Client: The target is the UPF0102 protein DealDRAFT_1984, from Bacillota: MKTLGQKGEELAVDHLRRAGYLILARNWRCERGEIDIVAKAGNILVFVEVKTRRSSRLGTPQEAVDFRKQEKLRHLAYRFINATGITAAEYRFDVAAVNAKNNTVTIIKNAF

The starting nanobody, numbered sequentially along its chain, is: EVQLVESGGGLVQPGGSLRLSCAASGVTSSNNLMGWFRQAPGKGREFVATHLNYGGSGRTNYADSVKGRFTISRDNAGNSVYLQMNSLRAEDTAVYYCLFFRLPSSTGESSRQYWGQGTQVTVSS

Backbone model:
């Protein structure tokens, strides 16, 4: 049985793989929280927050990540790099906006 | 524009010790990661140790091959990183590179990753 979040994450992972990304980790966790997806696009290490919605009213789902979550994700990204030793030439934070009603995924690059 | 100056490499016998130093200048962010990677001839660059400064606290990590023998540390200002290497073995022979790294900030600054020029460590009898 899959939750809405689990379905949304699977859709996001599938989308990233089709786009040529290498998935390095899913639901990477430490005592400070969790990163939904860590992926590599060439020499870019990408930290992806998945936002899943069941409906879209008059347009695109809300993709914003508030400042507290942004800072938490930055801290978690540092923790990931420190714990794994994985490095890249560039680093990026993306949002995967998933519409669960029609199973579509939009990647918002450099979301923050 | 961070600049890294490495020192402390040299020739040492098995079982010996060396201390590597890396001084970073031009650092403007208190949240950053510094560390050491190494590259032996004909090999890729491999992780050795890292020290993360974030929110006023430090956290370290080590490659399994060096745990218990190597210790990473920073000075009080956090702009220099050190690697104390004890019980050195022939397989520790490599060029050791200092890393300085920060992630993009909320004010729009992109990520910055800097490598030093490297310092040679040779463990040989």
């Amino acid at each position: 049985m899959k939750t809405l979040g689990q379905k949304g994450e699977e859709l996001a992972v599938d989308h990233l793989r089709r786009a040529g990304y290498l998935i390095l980790a899913r639901n990477w966790r430490c005592e400070r929280g969790e990163i939904d997806i860590v992926a590599k696009a060439g020499n870019i290490l990408v930290f992806v927050e998945v936002k899943t919605r069941r409906s879209s009213r008059l347009g695109t789902p809300q993709e914003a990540v508030d400042f507290r979550k942004q800072e938490k994700l930055r801290h978690l990204a540092y923790r990931f790099i420190n714990a794994t030793g994985i490095t890249a030439a560039e680093y990026r934070f993306d949002v995967a906006a998933v519409n669960a009603k029609n199973n579509t995924v939009t990647i918002i690059k450099n979301a923050f | 524009e961070v600049q890294l100056v490495e020192s402390g490499g040299g020739l040492v016998q098995p079982g010996g010790s060396l201390r590597l130093s890396c001084a970073a200048s031009g650092v403007t962010s208190s949240n950053n990661l510094m560390g050491w990677f190494r590259q032996a001839p004909g090999k890729g660059r491999e992780f050795v140790a890292t020290h993360l400064n974030y929110g006023g606290s430090g956290r370290t990590n080590y490659a399994d091959s060096v745990k218990g023998r190597f210790t990473i540390s920073r000075d009080n200002a956090g702009n220099s990183v050190y690697l104390q290497m004890n019980s050195l073995r022939a397989e520790d022979t490599a060029v050791y590179y200092c890393l300085f790294f920060r992630l993009p900030s909320s004010t729009g600054e992109s990520s910055r990753q800097y490598w030093g020029q490297g310092t040679q460590v040779t463990v040989s009898s």

Consultant: Every structure and binding outcome here is computed, and none is measured.

Client: My first claim is that Y54G makes a better predicted binder than the starting design, our template. Agree or disagree?

Consultant: Disagree; it is predicted to bind far worse. The binder's Tyr54, in CDR2, lies against the target's helical His75 and Tyr78 and hydrogen-bonds to the backbone of Glu71. Glycine has no side chain to cover that surface, which may be why the variant finds no reliable placement.

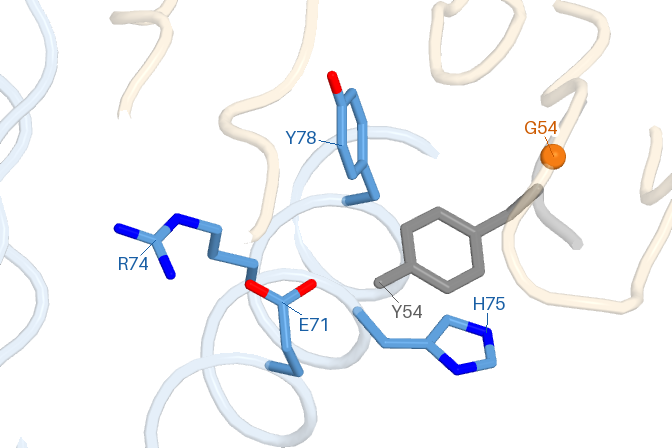
Y54G on the template's pose near target Glu71, His75 and Tyr78, with the old side chain gray, the new residue orange and target residues blue. Each close-up shows one of several predicted models, with close polar atoms joined by dashes; the text counts only contacts that most of the models share.

Client: Weaker or stronger: the binder with L103K?

Consultant: Much weaker, in the prediction. Leu103 in CDR3 nestles among the target's Ala77, Tyr78, Tyr91 and Phe93, and makes a backbone hydrogen bond with Tyr78. No dependable pose emerges with lysine, probably because burying a charge among nonpolar and aromatic groups is costly.

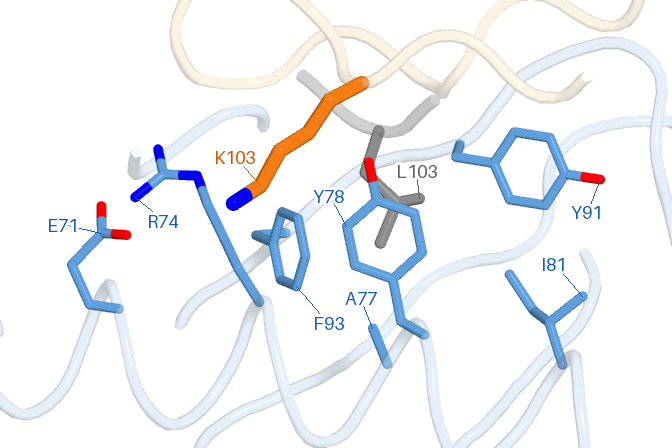
L103K overlaid on the template's pose, with target Ala77, Tyr78, Tyr91 and Phe93.

Client: In which direction does L99I push binding?

Consultant: Nowhere; predicted binding stays about level. Leucine and isoleucine at this CDR3 position both just graze the target's Thr87. Exchanging similar hydrophobic side chains at the margin seems to matter little, and the template keeps Leu99.

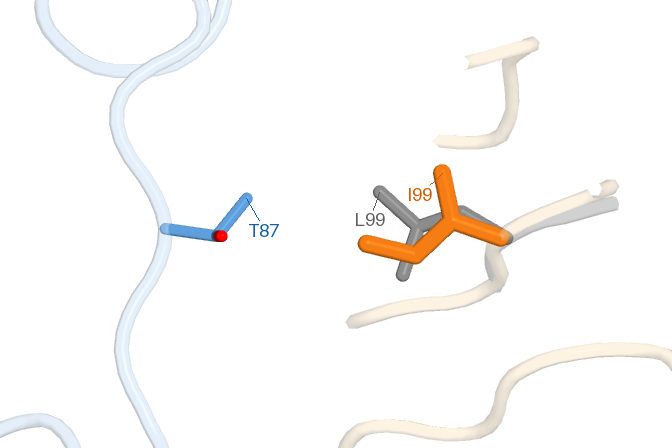
L99I beside target Thr87.

Client: Is Q113E worth pursuing?

Consultant: No, it is expected to bind far worse. Gln113 in CDR3 hydrogen-bonds to the target's Tyr91 and the backbone of Ala88. Glutamate has nearly the same shape, but trades the amide's hydrogen-bond donor for a negative charge. That could explain why the modelled complex becomes uncertain.

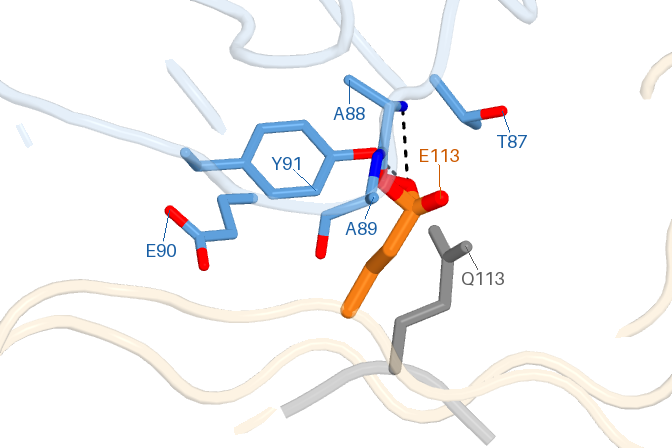
Q113E near target Ala88, Glu90 and Tyr91.

Client: Evaluate the effect of F101H on affinity.

Consultant: Predicted affinity decreases. The binder's Phe101, also in CDR3, rests against the target's Tyr78, Ile81 and Tyr91. Histidine is smaller and more polar, so it presumably suits this greasy patch less well, though its pose is too uncertain to show specific contacts.

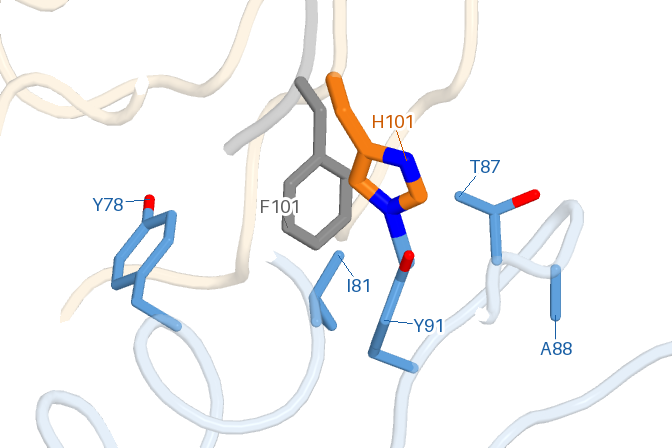
F101H among target Tyr78, Ile81 and Tyr91.

Client: Can Y54S out-bind the template?

Consultant: No, it is predicted to fall far short, with no settled pose. Serine keeps a hydroxyl but has neither tyrosine's reach toward the target's Glu71 nor a ring to lay on His75 and Tyr78. Together with the glycine result, this suggests that a small residue cannot do the job at binder position 54.

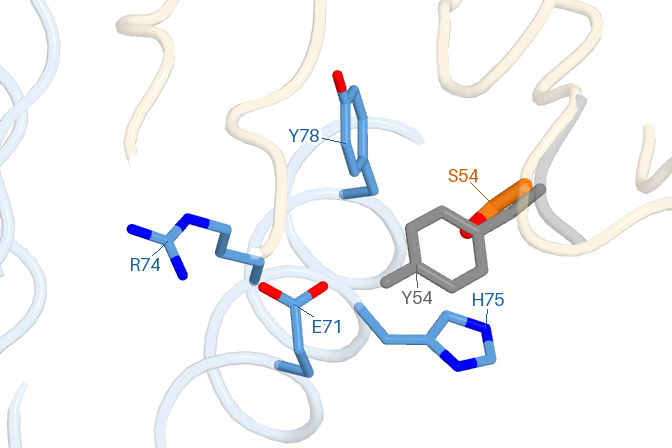
Y54S placed on the template's pose, with target Glu71, His75 and Tyr78.

Client: I claim that H51W with F101G improves predicted binding. Do you agree?

Consultant: I disagree; the pair is modelled to bind worse. In CDR2, His51 and its tryptophan replacement both merely brush the target's Asn82. Gly101 only grazes Tyr78, giving up the phenylalanine's packing on that residue, Ile81 and Tyr91. The binder's Tyr54 also loses its hydrogen bond to target Glu71. The missing ring is a plausible cause, but this round cannot separate the swaps.

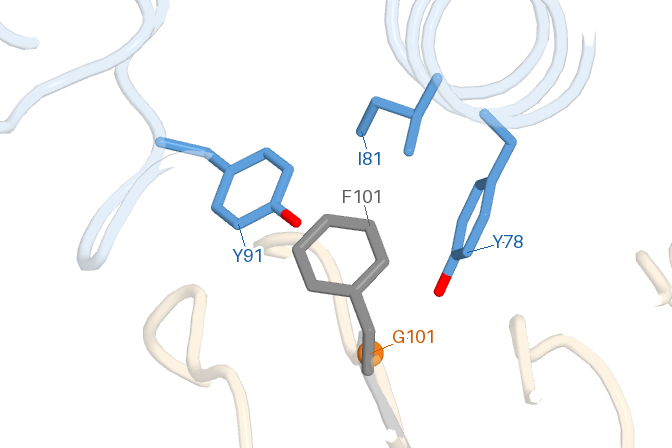
F101G facing target Tyr78, Ile81 and Tyr91.

Client: Is the binder weaker or stronger with P104W?

Consultant: Far weaker, by the computation. Pro104 in CDR3 touches the target's Phe93, and its backbone hydrogen-bonds to Arg74. Tryptophan adds bulk and removes proline's restraint on the loop. Either change could account for the lack of a convincing pose.

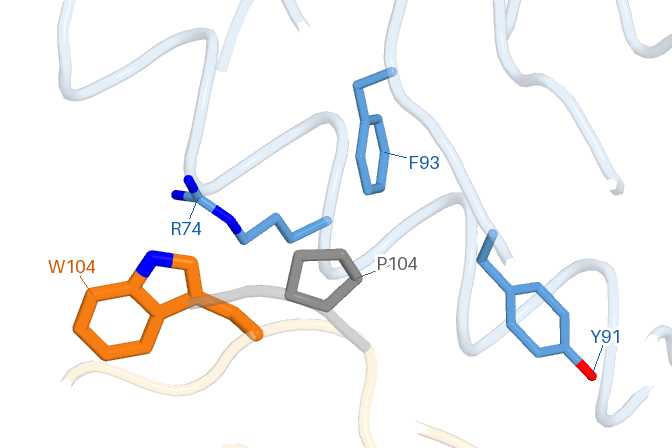
P104W near target Arg74, Tyr91 and Phe93.

Client: Which way do S106G and Q113G together push binding?

Consultant: Steeply downward, in the prediction, with no trustworthy placement. The binder's Ser106 only skims the target's Glu71 and Arg74, whereas Gln113 hydrogen-bonds to Ala88 and Tyr91. Losing that amide would fit the glutamate result, but two glycines may also loosen CDR3, so neither swap can take the blame alone.

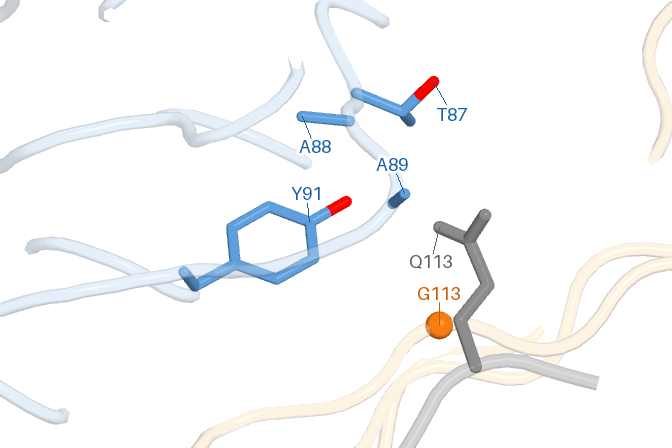
Q113G beside target Ala88 and Tyr91.

Client: Is the combination of N31T and L103Y worth pursuing?

Consultant: No, its predicted binding is far worse and its pose unresolved. Asn31 in CDR1 leans on the target's Tyr78 and makes a backbone hydrogen bond with it, and binder Leu103 meets the same tyrosine. Threonine branches close to the backbone, while a tyrosine at 103 may be too large and polar for the leucine's niche. Either or both could be responsible.

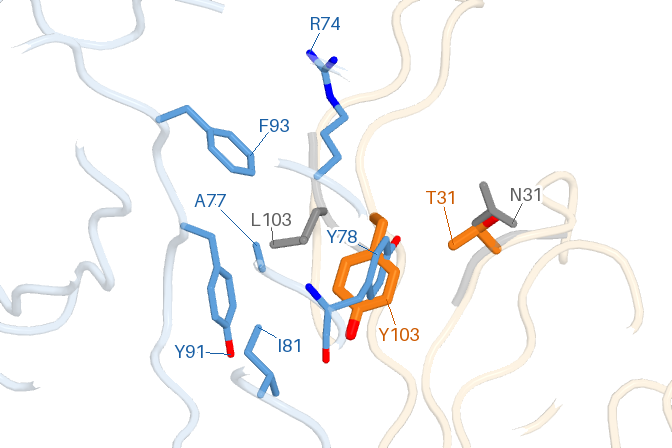
L103Y and N31T overlaid on the template's pose, around target Ala77, Tyr78, Tyr91 and Phe93.

Client: How do N31F and T50V together affect affinity?

Consultant: Computed affinity drops sharply, and no clear pose remains. Thr50 in CDR2 hydrogen-bonds to both the side chain and backbone of the target's Asn82. Valine matches threonine's shape but lacks its hydroxyl. Phenylalanine meanwhile brings a large ring to where Asn31 meets target Tyr78. Lost hydrogen bonds and crowding are both possible explanations.

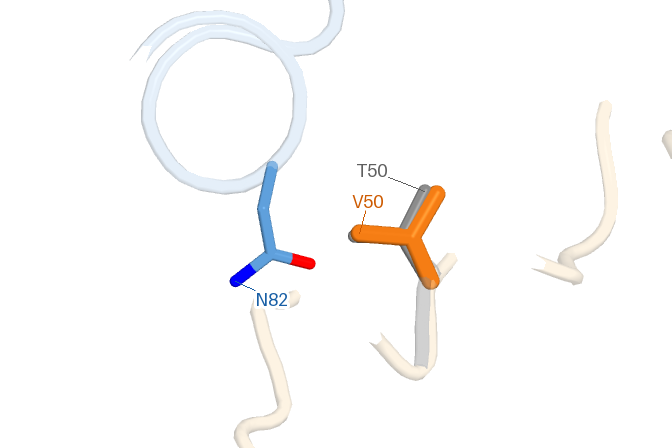
T50V set on the template's pose beside target Asn82.

Client: Can the L33Y variant out-bind the template?

Consultant: No, it falls well short in the prediction. Leu33 in CDR1 fits against Ile81 and Asn82 on the target's helix. With tyrosine the binder has no reliable placement, perhaps because this spot has room for a compact hydrophobic side chain but not a long, rigid ring.

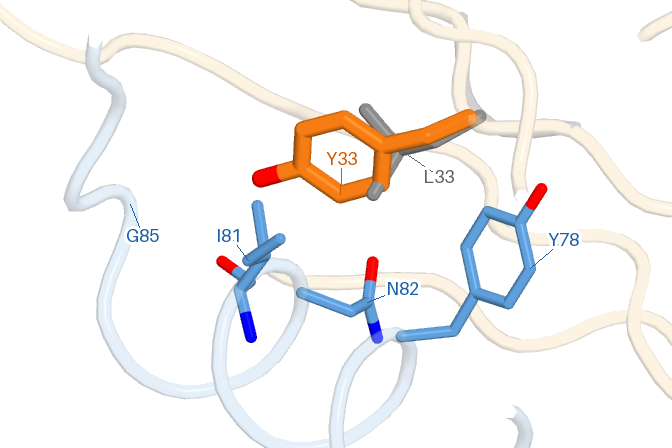
L33Y on the template's pose, near target Tyr78, Ile81 and Asn82.

Client: My claim now is that S105P with R112K is a better predicted binder. Agree or disagree?

Consultant: Agree, it is predicted to bind better and becomes the template. Both swaps are in CDR3. Position 105 just grazes the target's Arg74 before and after, and neither arginine nor lysine at 112 holds a steady contact. Elsewhere, binder Thr107 gains packing on target Phe112, while Tyr54 loses its hydrogen bond to target Glu71 and Leu103 its contact with target Ala77. Proline may steady a useful loop shape, but neither swap is tested alone.

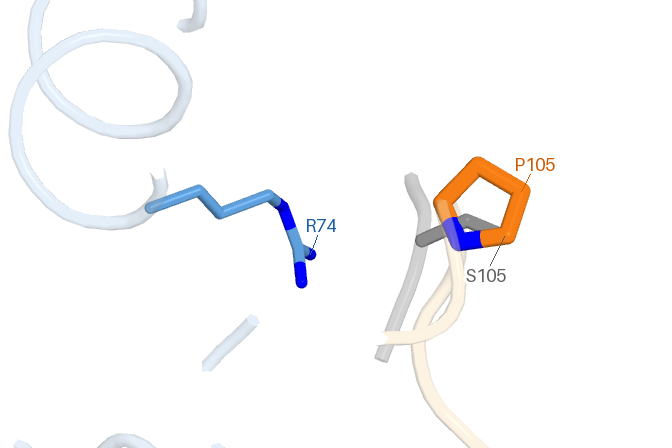
S105P next to target Arg74.

Client: Weaker or stronger with S111Q?

Consultant: Stronger, as modelled, so it joins the template. Ser111 in CDR3 touches the target's Tyr91 and hydrogen-bonds to its backbone, yet Gln111 makes no lasting contact. Instead, the binder's Lys112 and Gln113 now pack against Tyr91, and Leu103 ceases to. The benefit seems to come from the loop resettling around that ring.

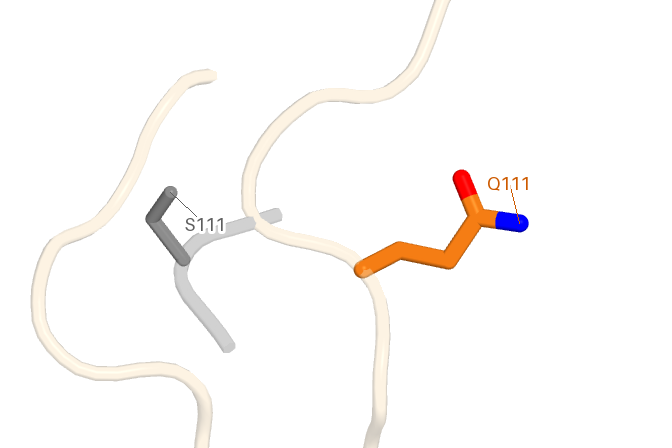
S111Q with the old binder laid onto the new pose, and no target residue close enough to draw.

Client: Where do L52T and K112M together take binding?

Consultant: Far downward, in the prediction, leaving the pose in doubt. Leu52 in CDR2 covers the target's Tyr78, Arg79 and Asn82, and the shorter, more polar threonine probably covers less. Methionine removes the charge of binder Lys112, which lies against target Tyr91. The effects cannot be told apart.

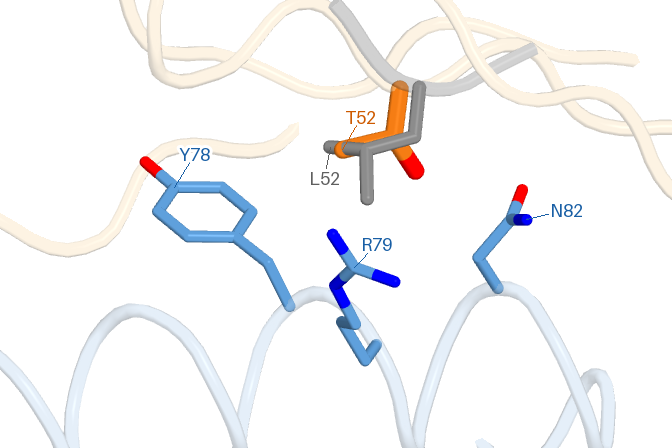
L52T facing target Tyr78, Arg79 and Asn82.

Client: Is E109S worth pursuing?

Consultant: Yes, it is expected to bind better, and the template takes it on. Neither glutamate nor serine at this CDR3 position keeps steady contact with the target, so the contacts don't explain the gain. Removing a negative charge might act indirectly, through the loop's shape or electrostatics.

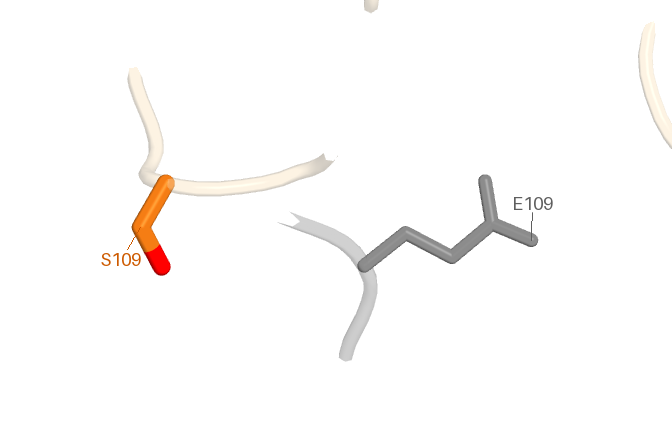
E109S with the old binder superposed on the new pose, and no target residue near enough to show.

Client: Evaluate what P104V does to affinity.

Consultant: Predicted affinity decreases. The backbone of binder Pro104 hydrogen-bonds to the target's Arg74, whereas Val104 only brushes that residue. Since a modest side chain loses ground as well as the bulky tryptophan, proline's likely contribution is holding the backbone in position.

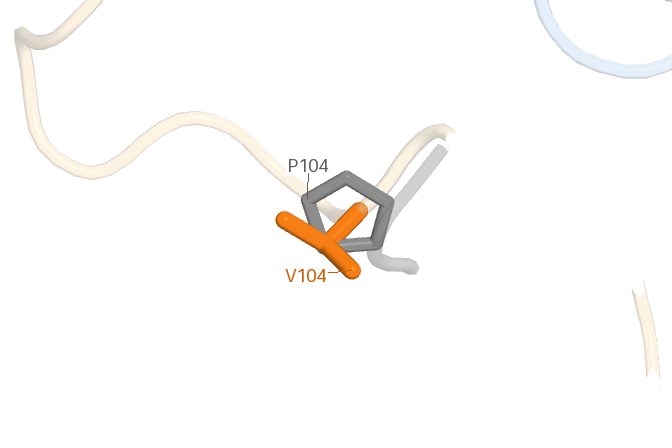
P104V, with no target residue within drawing range.

Client: Can S106Y out-bind the template?

Consultant: No, it is computed to fall far short and has no dependable pose. The binder's Ser106 makes only glancing contact with target Arg74, so lost contacts explain little. A large ring may crowd the target or disturb the turn after the two prolines.

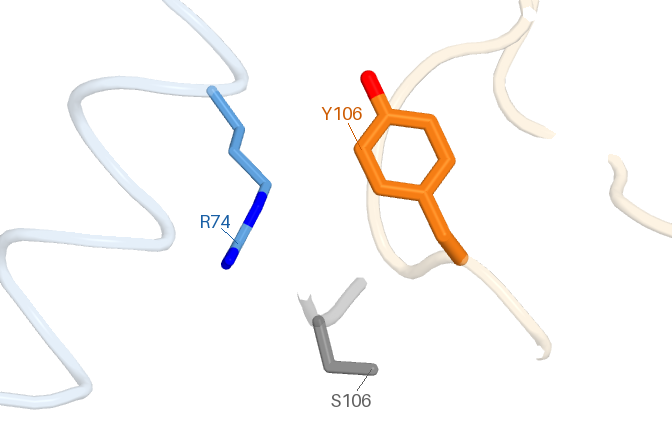
S106Y laid onto the template's pose near target Arg74.

Client: I claim that T50L improves predicted binding. Agree or disagree?

Consultant: Disagree; it is predicted to bind far worse, with no secure placement. Leucine is bulkier than the binder's Thr50 and cannot make its side-chain hydrogen bonds with the target's Asn82. The earlier valine also lacks a hydroxyl, so both results fit a need for a small polar residue, though only this swap stands alone.

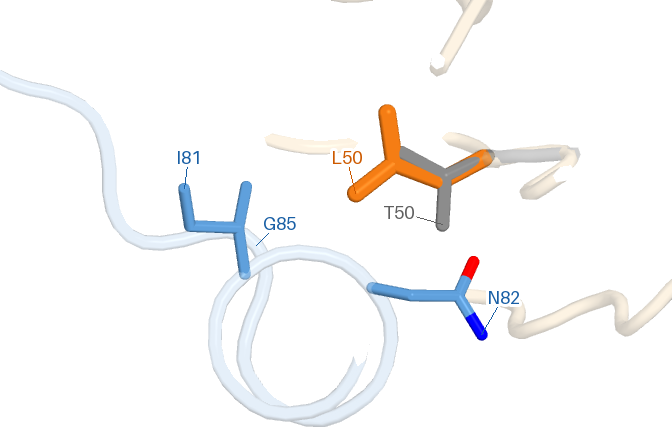
T50L overlaid on the template's pose, with target Ile81, Asn82 and Gly85.

Client: Which design comes out best overall?

Consultant: The one carrying S105P, E109S, S111Q and R112K, all in CDR3. It has a confidently modelled interface and is predicted to bind far better than the start. Its sequence is: EVQLVESGGGLVQPGGSLRLSCAASGVTSSNNLMGWFRQAPGKGREFVATHLNYGGSGRTNYADSVKGRFTISRDNAGNSVYLQMNSLRAEDTAVYYCLFFRLPPSTGSSQKQYWGQGTQVTVSS

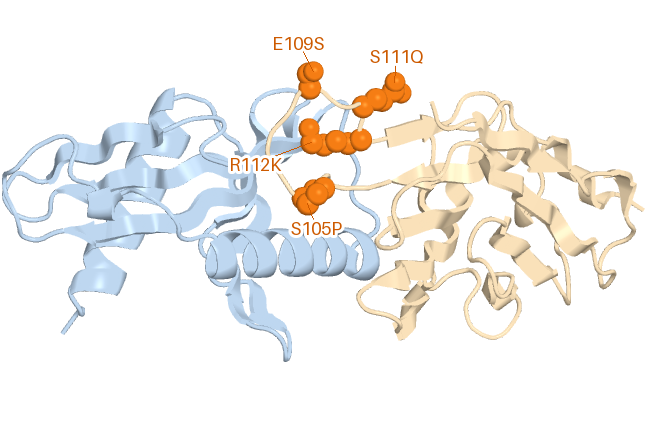
The whole final complex, with the target pale blue, the binder pale orange and the side chains that differ from the start as orange spheres.

Client: So what does this target want from a binder?

Consultant: The predictions favor close hydrophobic cover of the target's helix around Tyr78 and Ile81 and of the strand residues Tyr91 and Phe93. The binder supplies it with leucines at 33, 52 and 103 and aromatic rings at 54 and 101, with Asn31 also meeting target Tyr78. They also favor precise polar partners: a small hydroxyl at binder position 50 for target Asn82, a neutral amide at 113 for target Ala88 and Tyr91, and proline at 104 to present the backbone to target Arg74.

The framework contributes too, although no round tests it. Binder Phe37 and Phe47 rest on the target's loop around Gly85, and Asn61 hydrogen-bonds to the target's backbone at Asn82 and Ala83. Likewise untested is the salt bridge from Arg59 in CDR2 to target Glu31.

On the binder, the predictions argue against charge at 103 or 113, small residues at 54, a polar ring at 101, and added bulk at 33, 50, 104 or 106. They favor keeping that core and tuning the lightly engaged CDR3 positions 105, 109, 111 and 112.